Designing a minibinder for F420-dependent glucose-6-phosphate dehydrogenase

This site on Pseudoalteromonas F420-dependent glucose-6-phosphate dehydrogenase mixes aromatic rings with charged side chains, many of them on loops. A binder has to cover the rings while giving any charge it buries a partner. Ours is a helical protein of 83 residues.

Target sequence: MSFDKLAHKPFSIGVELPLDNDWANFKQQSNQSFGIPDLANHESRVQLADELGYVAAWVRDVPIYDPQFGDAAQVYETFSYLGYLAAKTKNILLGTAAVVLPLRQPWLVKKAANTVQALSNDRLILGVASGDRPIEYPLFDIDFASRGEQLRESVSLLKGAPKRPLEAGQKLLPEVKDFPLYVAGLAQQSPQWVGENMDGWLAYPGTPDDHQKRVALWRDVAGNKPYVSFIHLNLLDDPDAPIKRHRFGVETGVNGLISELKAMKNAGVNHIGLHFRRNELPIEWALKHIGEHVLPKFHN

Starting binder: MSDELIARLDKAFDDFEAAAVAYLKENGYTRAQVFELITSLDGAYYKLFQAYEFSDDPDDNEEILSYLKSSLQQVLDNIVAKY

Predicted starting complex, target first:
């Protein structure tokens, strides 16, 4: 029925984790640093997004906090957290944006991904990347320069063509329905390789004009496979507050947000994950307000 | 970061992006050459920005570095897409 549940809708809206506004409020909150979220309400906020009909939650993979990159993401280890979220949510797709494949043993990645797919009742979208943080690689005794080749080998294994096949009688359990495999950026690969081997693209945030150009490239190499991006949102309480745009998103009222999402859809974007780290107003209010006024305009 | 700083940085990156595409086209780079060049730059900015301190406040510095890093990656993706 649904190899890729994101591909069944022409356009949908999700959330990028963490659901905390630490980028907006770190100067105002005691003991909070920029880029290290307050996780007190992480579960209830993802459950709220699920209940309100956001289509996907996107988990990140930041194995080590480094202040020179300034972001701990959702803090928790990616697959352990996905397993937790699978138990705590019912309908929301569980995506990664994105697992840094060269830093992980690929058989263990396949085992973990299969486990999340099974526990979530087929809600996994596995987004992968080659990574861009050279300082992480020596910690794991992995050569940064070979990350492109390592990614290709890991993807081959994930798609069922490992360098060393299992012997007769061996199985990788659990056996699961296939899950989509998305890529962030080009992952050290040619555009043609990406289009041939990946099921979707996780594109860096950008303006609608940026996306129109990137979508043209993606369609040329991958056809109608999903194109996914993100908006860094600061949602204002005045519904008619004008759009103030920057390279990664907008500050706007709900009517401006609807207009921006229509522009993204018209540019050929298939899914937008909303990023709330810059959101000055409470996260629960923003999720509910969008759930009431925005989601119904796109998810019919 | 102030709205004025964001607007200045965004304009500078927009201008650089346009100039880079124009330069590469004027000098006859193929799409394959552009792709190889852009791919070789992935991750390289880590060393460049590591040497700069934009503020004595570590959190302000981290915010500015995050914006610069993300903007450069966005520019690299756009150069590939526009070429």
């Amino acid at each position: 029925m649904s190899f890729d549940k994101l591909a069944h809708k022409p356009f949908s809206i999700g959330v990028e984790l963490p659901l905390d506004n630490d980028w907006a409020n770190f100067k105002q909150q005691s003991n909070q640093s920029f880029g290290i979220p307050d996780l007190a309400n992480h579960e209830s906020r993802v459950q709220l997004a699920d209940e309100l009909g956001y289509v996907a939650a996107w988990v990140r993979d930041v194995p080590i906090y480094d202040p020179q990159f300034g972001d701990a993401a959702q803090v928790y280890e990616t697959f352990s957290y996905l397993g937790y979220l699978a138990a705590k949510t019912k309908n929301i797709l569980l995506g990664t944006a994105a697992v840094v494949l060269p830093l992980r043993q690929p058989w263990l990645v396949k085992k973990a991904a299969n486990t999340v797919q099974a526990l979530s009742n087929d809600r996994l979208i596995l987004g992968v990347a080659s990574g861009d943080r050279p300082i992480e690689y020596p910690l794991f005794d992995i050569d940064f320069a070979s990350r492109g080749e390592q990614l290709r080998e890991s993807v081959s294994l994930l798609k069922g063509a490992p360098k060393r096949p299992l012997e007769a009688g061996q199985k990788l359990l659990p056996e699961v329905k296939d899950f989509p495999l998305y890529v962030a950026g080009l992952a050290q690969q040619s555009p043609q390789w990406v289009g041939e081997n990946m099921d979707g693209w996780l594109a860096y945030p950008g303006t609608p004009d940026d996306h129109q150009k990137r979508v043209a490239l993606w369609r040329d190499v991958a056809g109608n496979k999903p194109y996914v991006s993100f908006i860094h949102l600061n949602l204002l309480d005045d519904p008619d507050a004008p759009i103030k745009r920057h390279r990664f998103g907008v500050e706007t009222g709900v009517n401006g947000l609807i207009s921006e999402l229509k522009a993204m859809k018209n540019a050929g974007v298939n899914h937008i994950g909303l990023h709330f780290r810059r959101n000055e107003l409470p996260i629960e209010w923003a999720l509910k307000h969008i759930g009431e006024h925005v989601l119904p305009k796109f998810h019919n | 970061m102030s709205d004025e700083l964001i607007a200045r940085l965004d304009k500078a990156f927009d201008d650089f992006e346009a100039a880079a595409v124009a330069y590469l086209k004027e000098n006859g780079y193929t799409r394959a050459q552009v792709f190889e060049l852009i791919t070789s730059l992935d991750g390289a900015y880590y060393k460049l920005f590591q040497a700069y301190e934009f503020s004595d406040d570590p959190d302000d510095n981290e915010e500015i570095l995050s914006y610069l890093k993300s903007s450069l990656q966005q520019v690299l993706d756009n150069i590939v897409a526009k070429y």

All structures and binding outcomes here are computed predictions, with no assay behind them. Each round mutates the incumbent, the best binder so far.

1. Problem: Is Glu62Ala likely to harm binding? Solution: No, it likely helps, and becomes the incumbent. On helix 4, the glutamate hydrogen-bonds to target Tyr65 and rests against Pro67. Alanine merely grazes the target's Phe34, Pro67 and Gly70. Perhaps the hydrogen bond never repays the cost of holding a charge in this nonpolar spot.

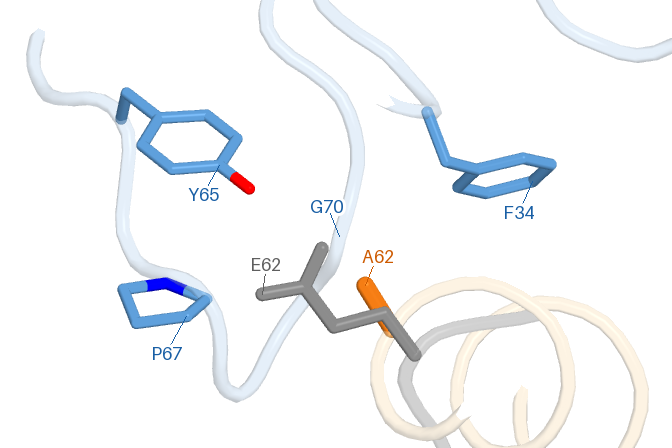
Glu62Ala beside Phe34, Tyr65, Pro67 and Gly70, with the old side chain gray, the new one orange and target residues blue. Dashes in these pictures mark polar contacts in a single prediction; the description keeps to bonds found in a majority of the models.

2. Problem: Does Thr39Ala cost us any binding? Solution: No, predicted binding holds, and the incumbent stays. This helix 2 position loses its packing against target Gln188 but keeps a hydrogen bond to it. That bond uses the binder's backbone, which may explain why threonine is dispensable.

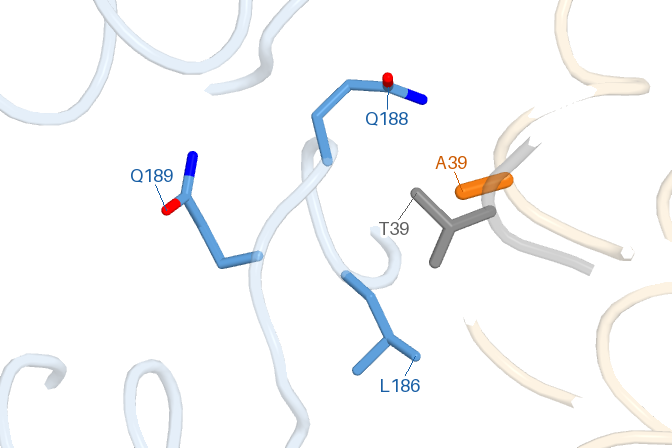
Thr39Ala near target Leu186, Gln188 and Gln189.

3. Problem: Does Ala32Gln raise binding? Solution: It doesn't; the prediction is flat, so we keep alanine. Neither side chain makes a lasting target contact from this part of helix 2.

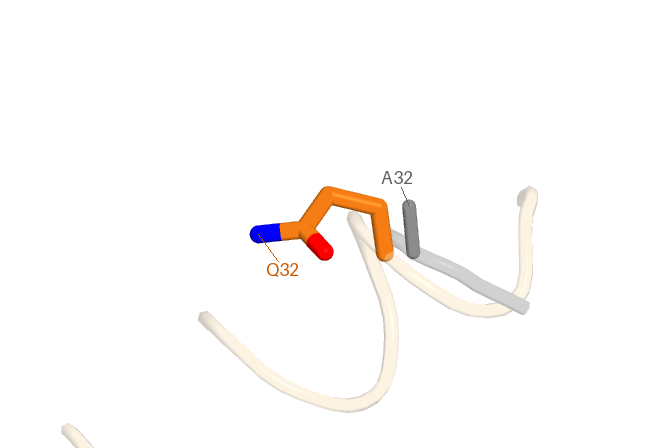
Ala32Gln, with no target residue near enough to draw.

4. Problem: Are Asp14Trp, Tyr67Asp, Ser70Leu and Val75Asp likely to be harmful together? Solution: Yes, predicted binding falls sharply, and we discard them. In the incumbent, Asp14 forms a salt bridge with target Arg247, which Val75 brushes. Binder Tyr67 and Ser70 lie against target Phe248, and the serine hydrogen-bonds to target Tyr204. Putting a charge beside Phe248 could be costly, but the variant has no reliable bound structure to show what goes wrong.

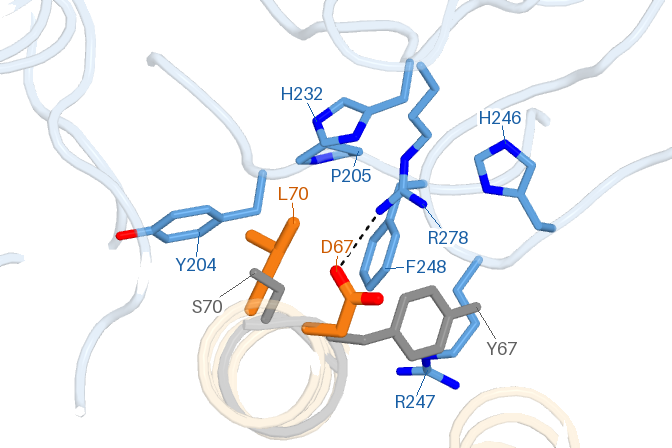
Ser70Leu and Tyr67Asp near target Tyr204, Arg247, Phe248 and Arg278.

5. Problem: Do Ile38Phe, Tyr45Phe, Asp59Tyr and Val75Phe cost us binding? Solution: Yes, the predicted loss is large, and the incumbent stands. Binder Tyr45 originally hydrogen-bonds to target Asp132, which phenylalanine's ring cannot do. Binder Asp59 sits against the target's Phe26, Ser33 and Phe34, bonding to the Phe34 backbone. The other two positions scarcely reach the target. Added bulk may disturb the fit, though no trustworthy placement emerges to check.

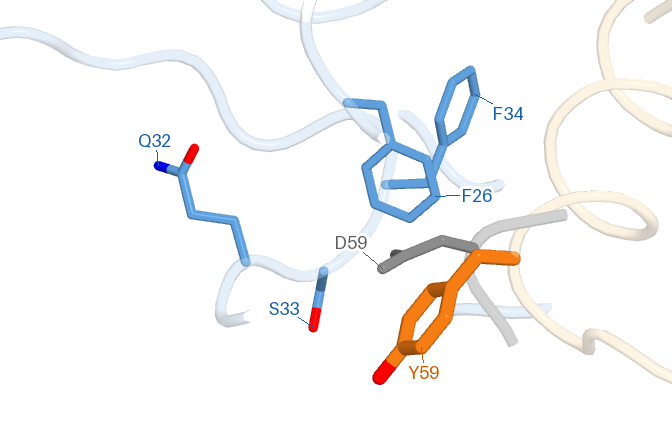
Asp59Tyr beside target Phe26, Gln32, Ser33 and Phe34.

6. Problem: Do Tyr45His and Ser66Met raise binding? Solution: They don't; modelled binding is level, and neither is kept. Histidine on helix 3 loses contact with target Asp132. Methionine on helix 4 retains serine's contact with target Phe34 and also reaches Trp23. A loss and a gain may cancel, or both may matter little.

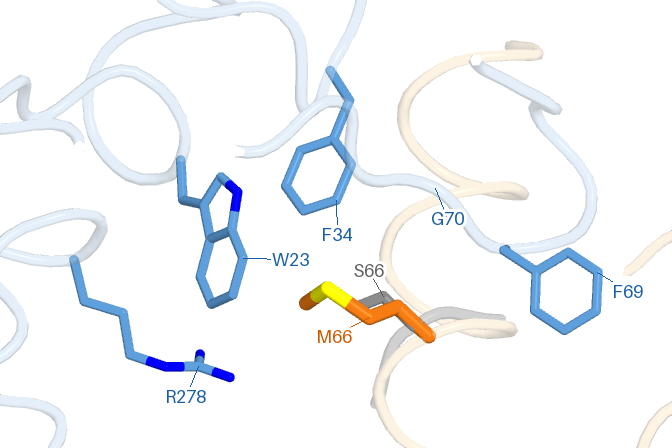
Ser66Met near target Trp23, Phe34 and Phe69.

7. Problem: Are Asp3Gln, Thr39Ser, Lys69Asn and Gln74Asp likely to hurt? Solution: Yes, predicted binding drops, so we drop them. Binder Gln3 loses the salt bridge to target Lys244, Ser39 only skims target Gln188, and Asn69 preserves lysine's contacts. Binder Asp74 gains salt bridges to target Arg214 and Arg247 but gives up glutamine's hydrogen bonds to the backbone of target Pro205 and Arg247. That may be a poor trade, though it is not tested alone.

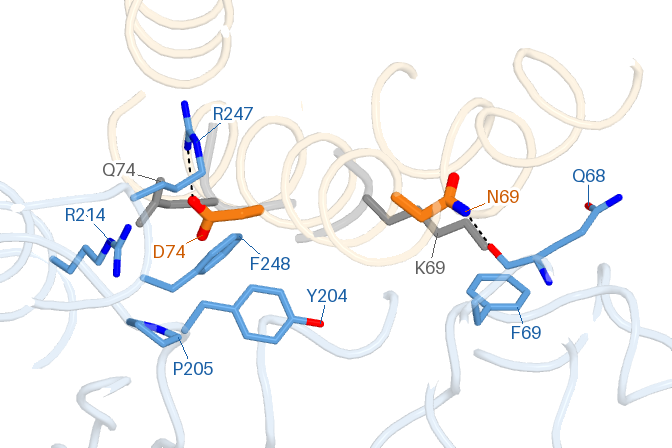
Gln74Asp and Lys69Asn near target Gln68, Phe69, Pro205, Arg214 and Arg247.

8. Problem: Does Asp14Asn cost us anything? Solution: No, computed binding holds, and the incumbent is unchanged. The salt bridge from helix 1 to target Arg247 becomes a hydrogen bond, suggesting that a neutral polar partner suffices here.

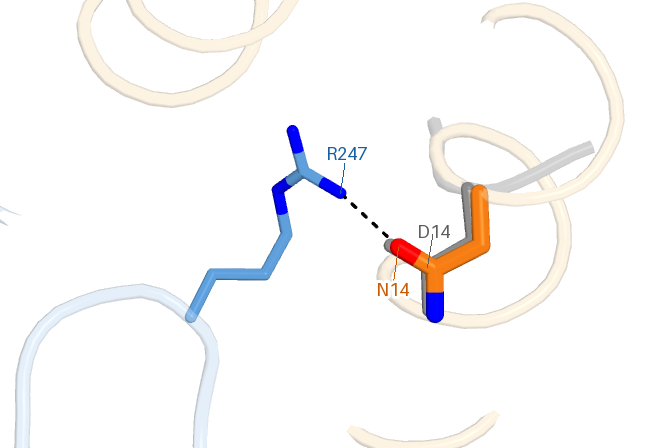
Asp14Asn beside target Arg247.

9. Problem: Do Asp10Gln, Tyr67Pro, Ser70Met and Lys82Glu raise binding? Solution: They don't; they lower it in the prediction and are set aside. Binder Gln10 still touches target Arg247, and Glu82 gains a salt bridge to target Lys213. Binder Met70 reaches target His232 but loses the hydrogen bond to Tyr204. Binder Pro67 stays against target Phe248 while losing Arg278. Proline can also distort a helix, making it a plausible but unproven cause.

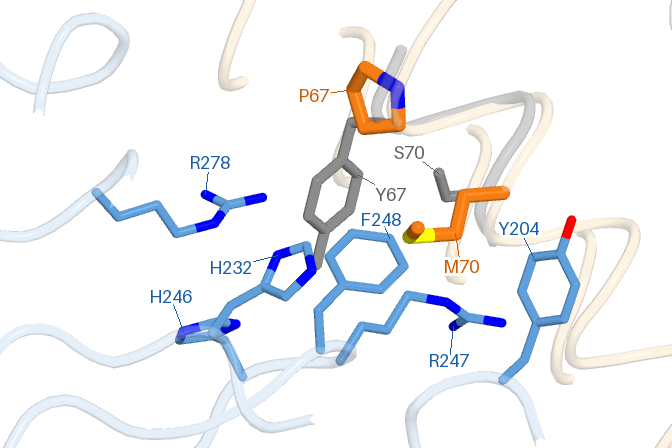
Ser70Met and Tyr67Pro near target Tyr204, His232, Phe248 and Arg278.

10. Problem: Are Glu17Lys, Ala62Met, Glu63Leu and Lys69Ile likely to be harmful? Solution: Yes, severely so in the prediction, and none is retained. Binder Glu17 originally pairs with target Arg247, which lysine would repel. Binder Ala62 and Glu63 sit by target Phe34, and Lys69 bonds to the backbone of target Gln68. Greasier side chains might seem to suit the nearby rings, but no dependable complex emerges, leaving the cause open.

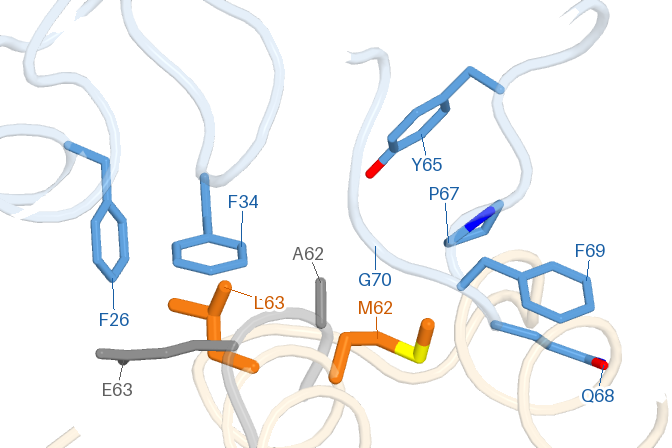
Glu63Leu and Ala62Met overlaid on the incumbent's pose, near target Phe26, Phe34 and Pro67.

11. Problem: Do Thr39Ala, Tyr67Phe, Ser70Glu and Asp77Glu cost us binding? Solution: No, predicted binding improves, and all four join the incumbent. On helix 4, Asp77 hardly reaches the target. The longer Glu77 lies against the target's Leu186, Trp201 and Ala203, hydrogen-bonds to the Tyr204 backbone and forms a salt bridge with Arg214. Binder Phe67 and Glu70 remain against target Phe248, and Ala39 keeps its backbone bond. Glutamate's reach at position 77 is an appealing explanation, but this round cannot isolate it.

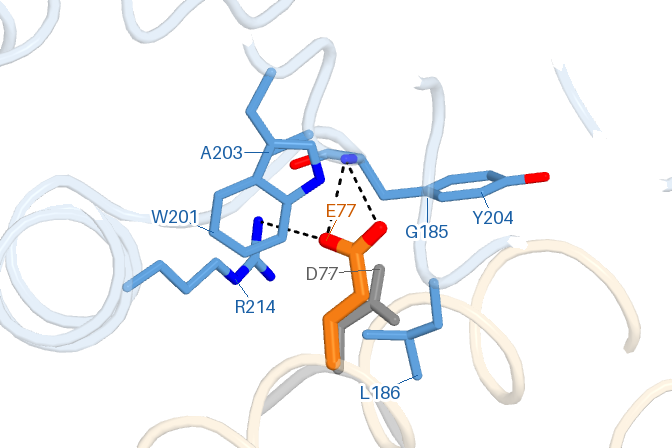
Asp77Glu among target Leu186, Trp201, Ala203, Tyr204 and Arg214.

12. Problem: Does Lys69Phe raise binding? Solution: It doesn't; predicted binding is flat, so lysine stays. Both side chains pack against the target's own Phe69, but the new ring gives up a salt bridge to target Asp132. Nonpolar contact may make up the difference.

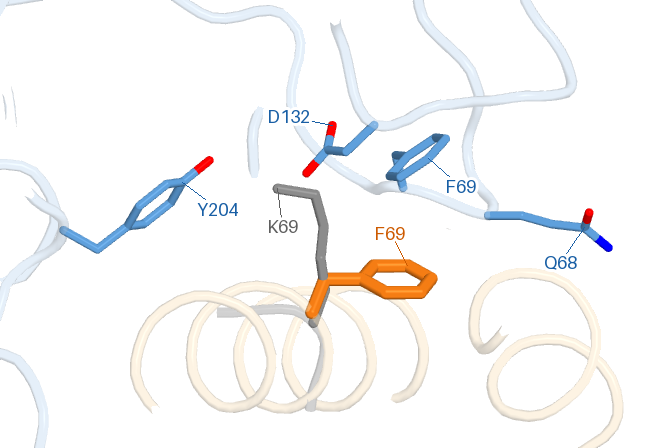
Lys69Phe near target Gln68, Phe69, Asp132 and Tyr204.

13. Problem: Are Ser71Ala and Leu76Phe likely to do harm? Solution: No, they likely help, and both enter the incumbent. Binder Ala71 trades serine's hydrogen bond to target Arg247 for packing against Phe248, while position 76 only brushes target Leu186 either way. Nearby, binder Glu70 gains a hydrogen bond to target His232. Helix 4 may settle better, since alanine favors helices, but neither mutation is tested separately.

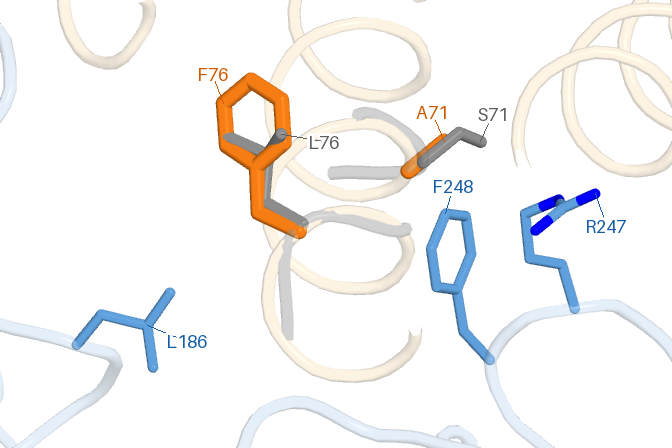
Ser71Ala and Leu76Phe near target Leu186, Arg247 and Phe248.

14. Problem: Does Tyr45Lys cost us binding? Solution: Yes, predicted binding weakens, and tyrosine stays. Lysine replaces the hydrogen bond to target Asp132 with a salt bridge, yet binder Asp42, Glu70 and Ala71 each lose a contact. Because histidine was tolerated alongside Ser66Met, the trouble may be lysine's wider disturbance more than the missing tyrosine.

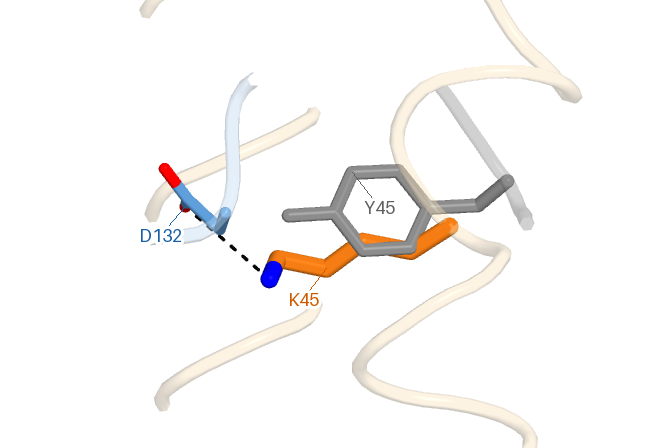
Tyr45Lys beside target Asp132.

The best design comes from round 13 and is predicted to bind far better than the start. It carries Thr39Ala, Glu62Ala, Tyr67Phe, Ser70Glu, Ser71Ala, Leu76Phe and Asp77Glu.

Final binder: MSDELIARLDKAFDDFEAAAVAYLKENGYTRAQVFELIASLDGAYYKLFQAYEFSDDPDDNAEILSFLKEALQQVFENIVAKY

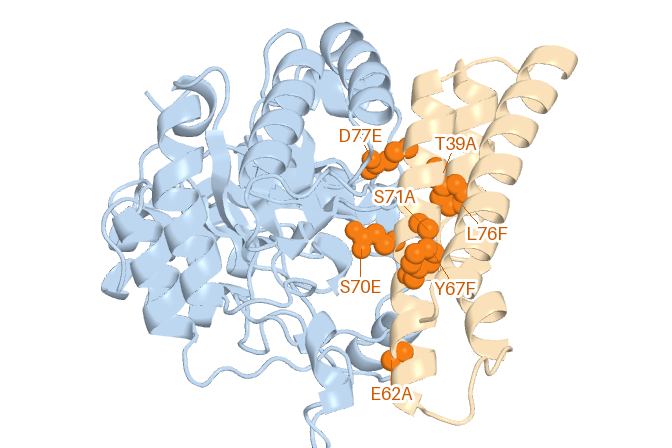
The final complex, with the target pale blue, the binder pale orange and mutated side chains as orange spheres.

So what does this target want? The predictions favor an interface carried largely by helix 4: small Ala62 beside target Phe34, nonpolar Phe67 and Ala71 against target Phe248, and long polar side chains with partners. These include Glu70 at target His232, Gln74 at the target backbone and Glu77 at target Arg214. Only Ala62 shows its benefit in isolation.

Around that helix, the favored design offers target Arg247 acidic partners at binder positions 10 and 14, though asparagine also serves at 14. Binder Asp42 pairs with target Arg147, while binder Phe35 and Tyr46 cover the patches around target Pro191 and Pro134.

The predictions argue against glutamate at 62, lysine at 45 and, less directly, proline in helix 4 or several bulky nonpolar substitutions at once. A new salt bridge alone is no promise of better predicted binding.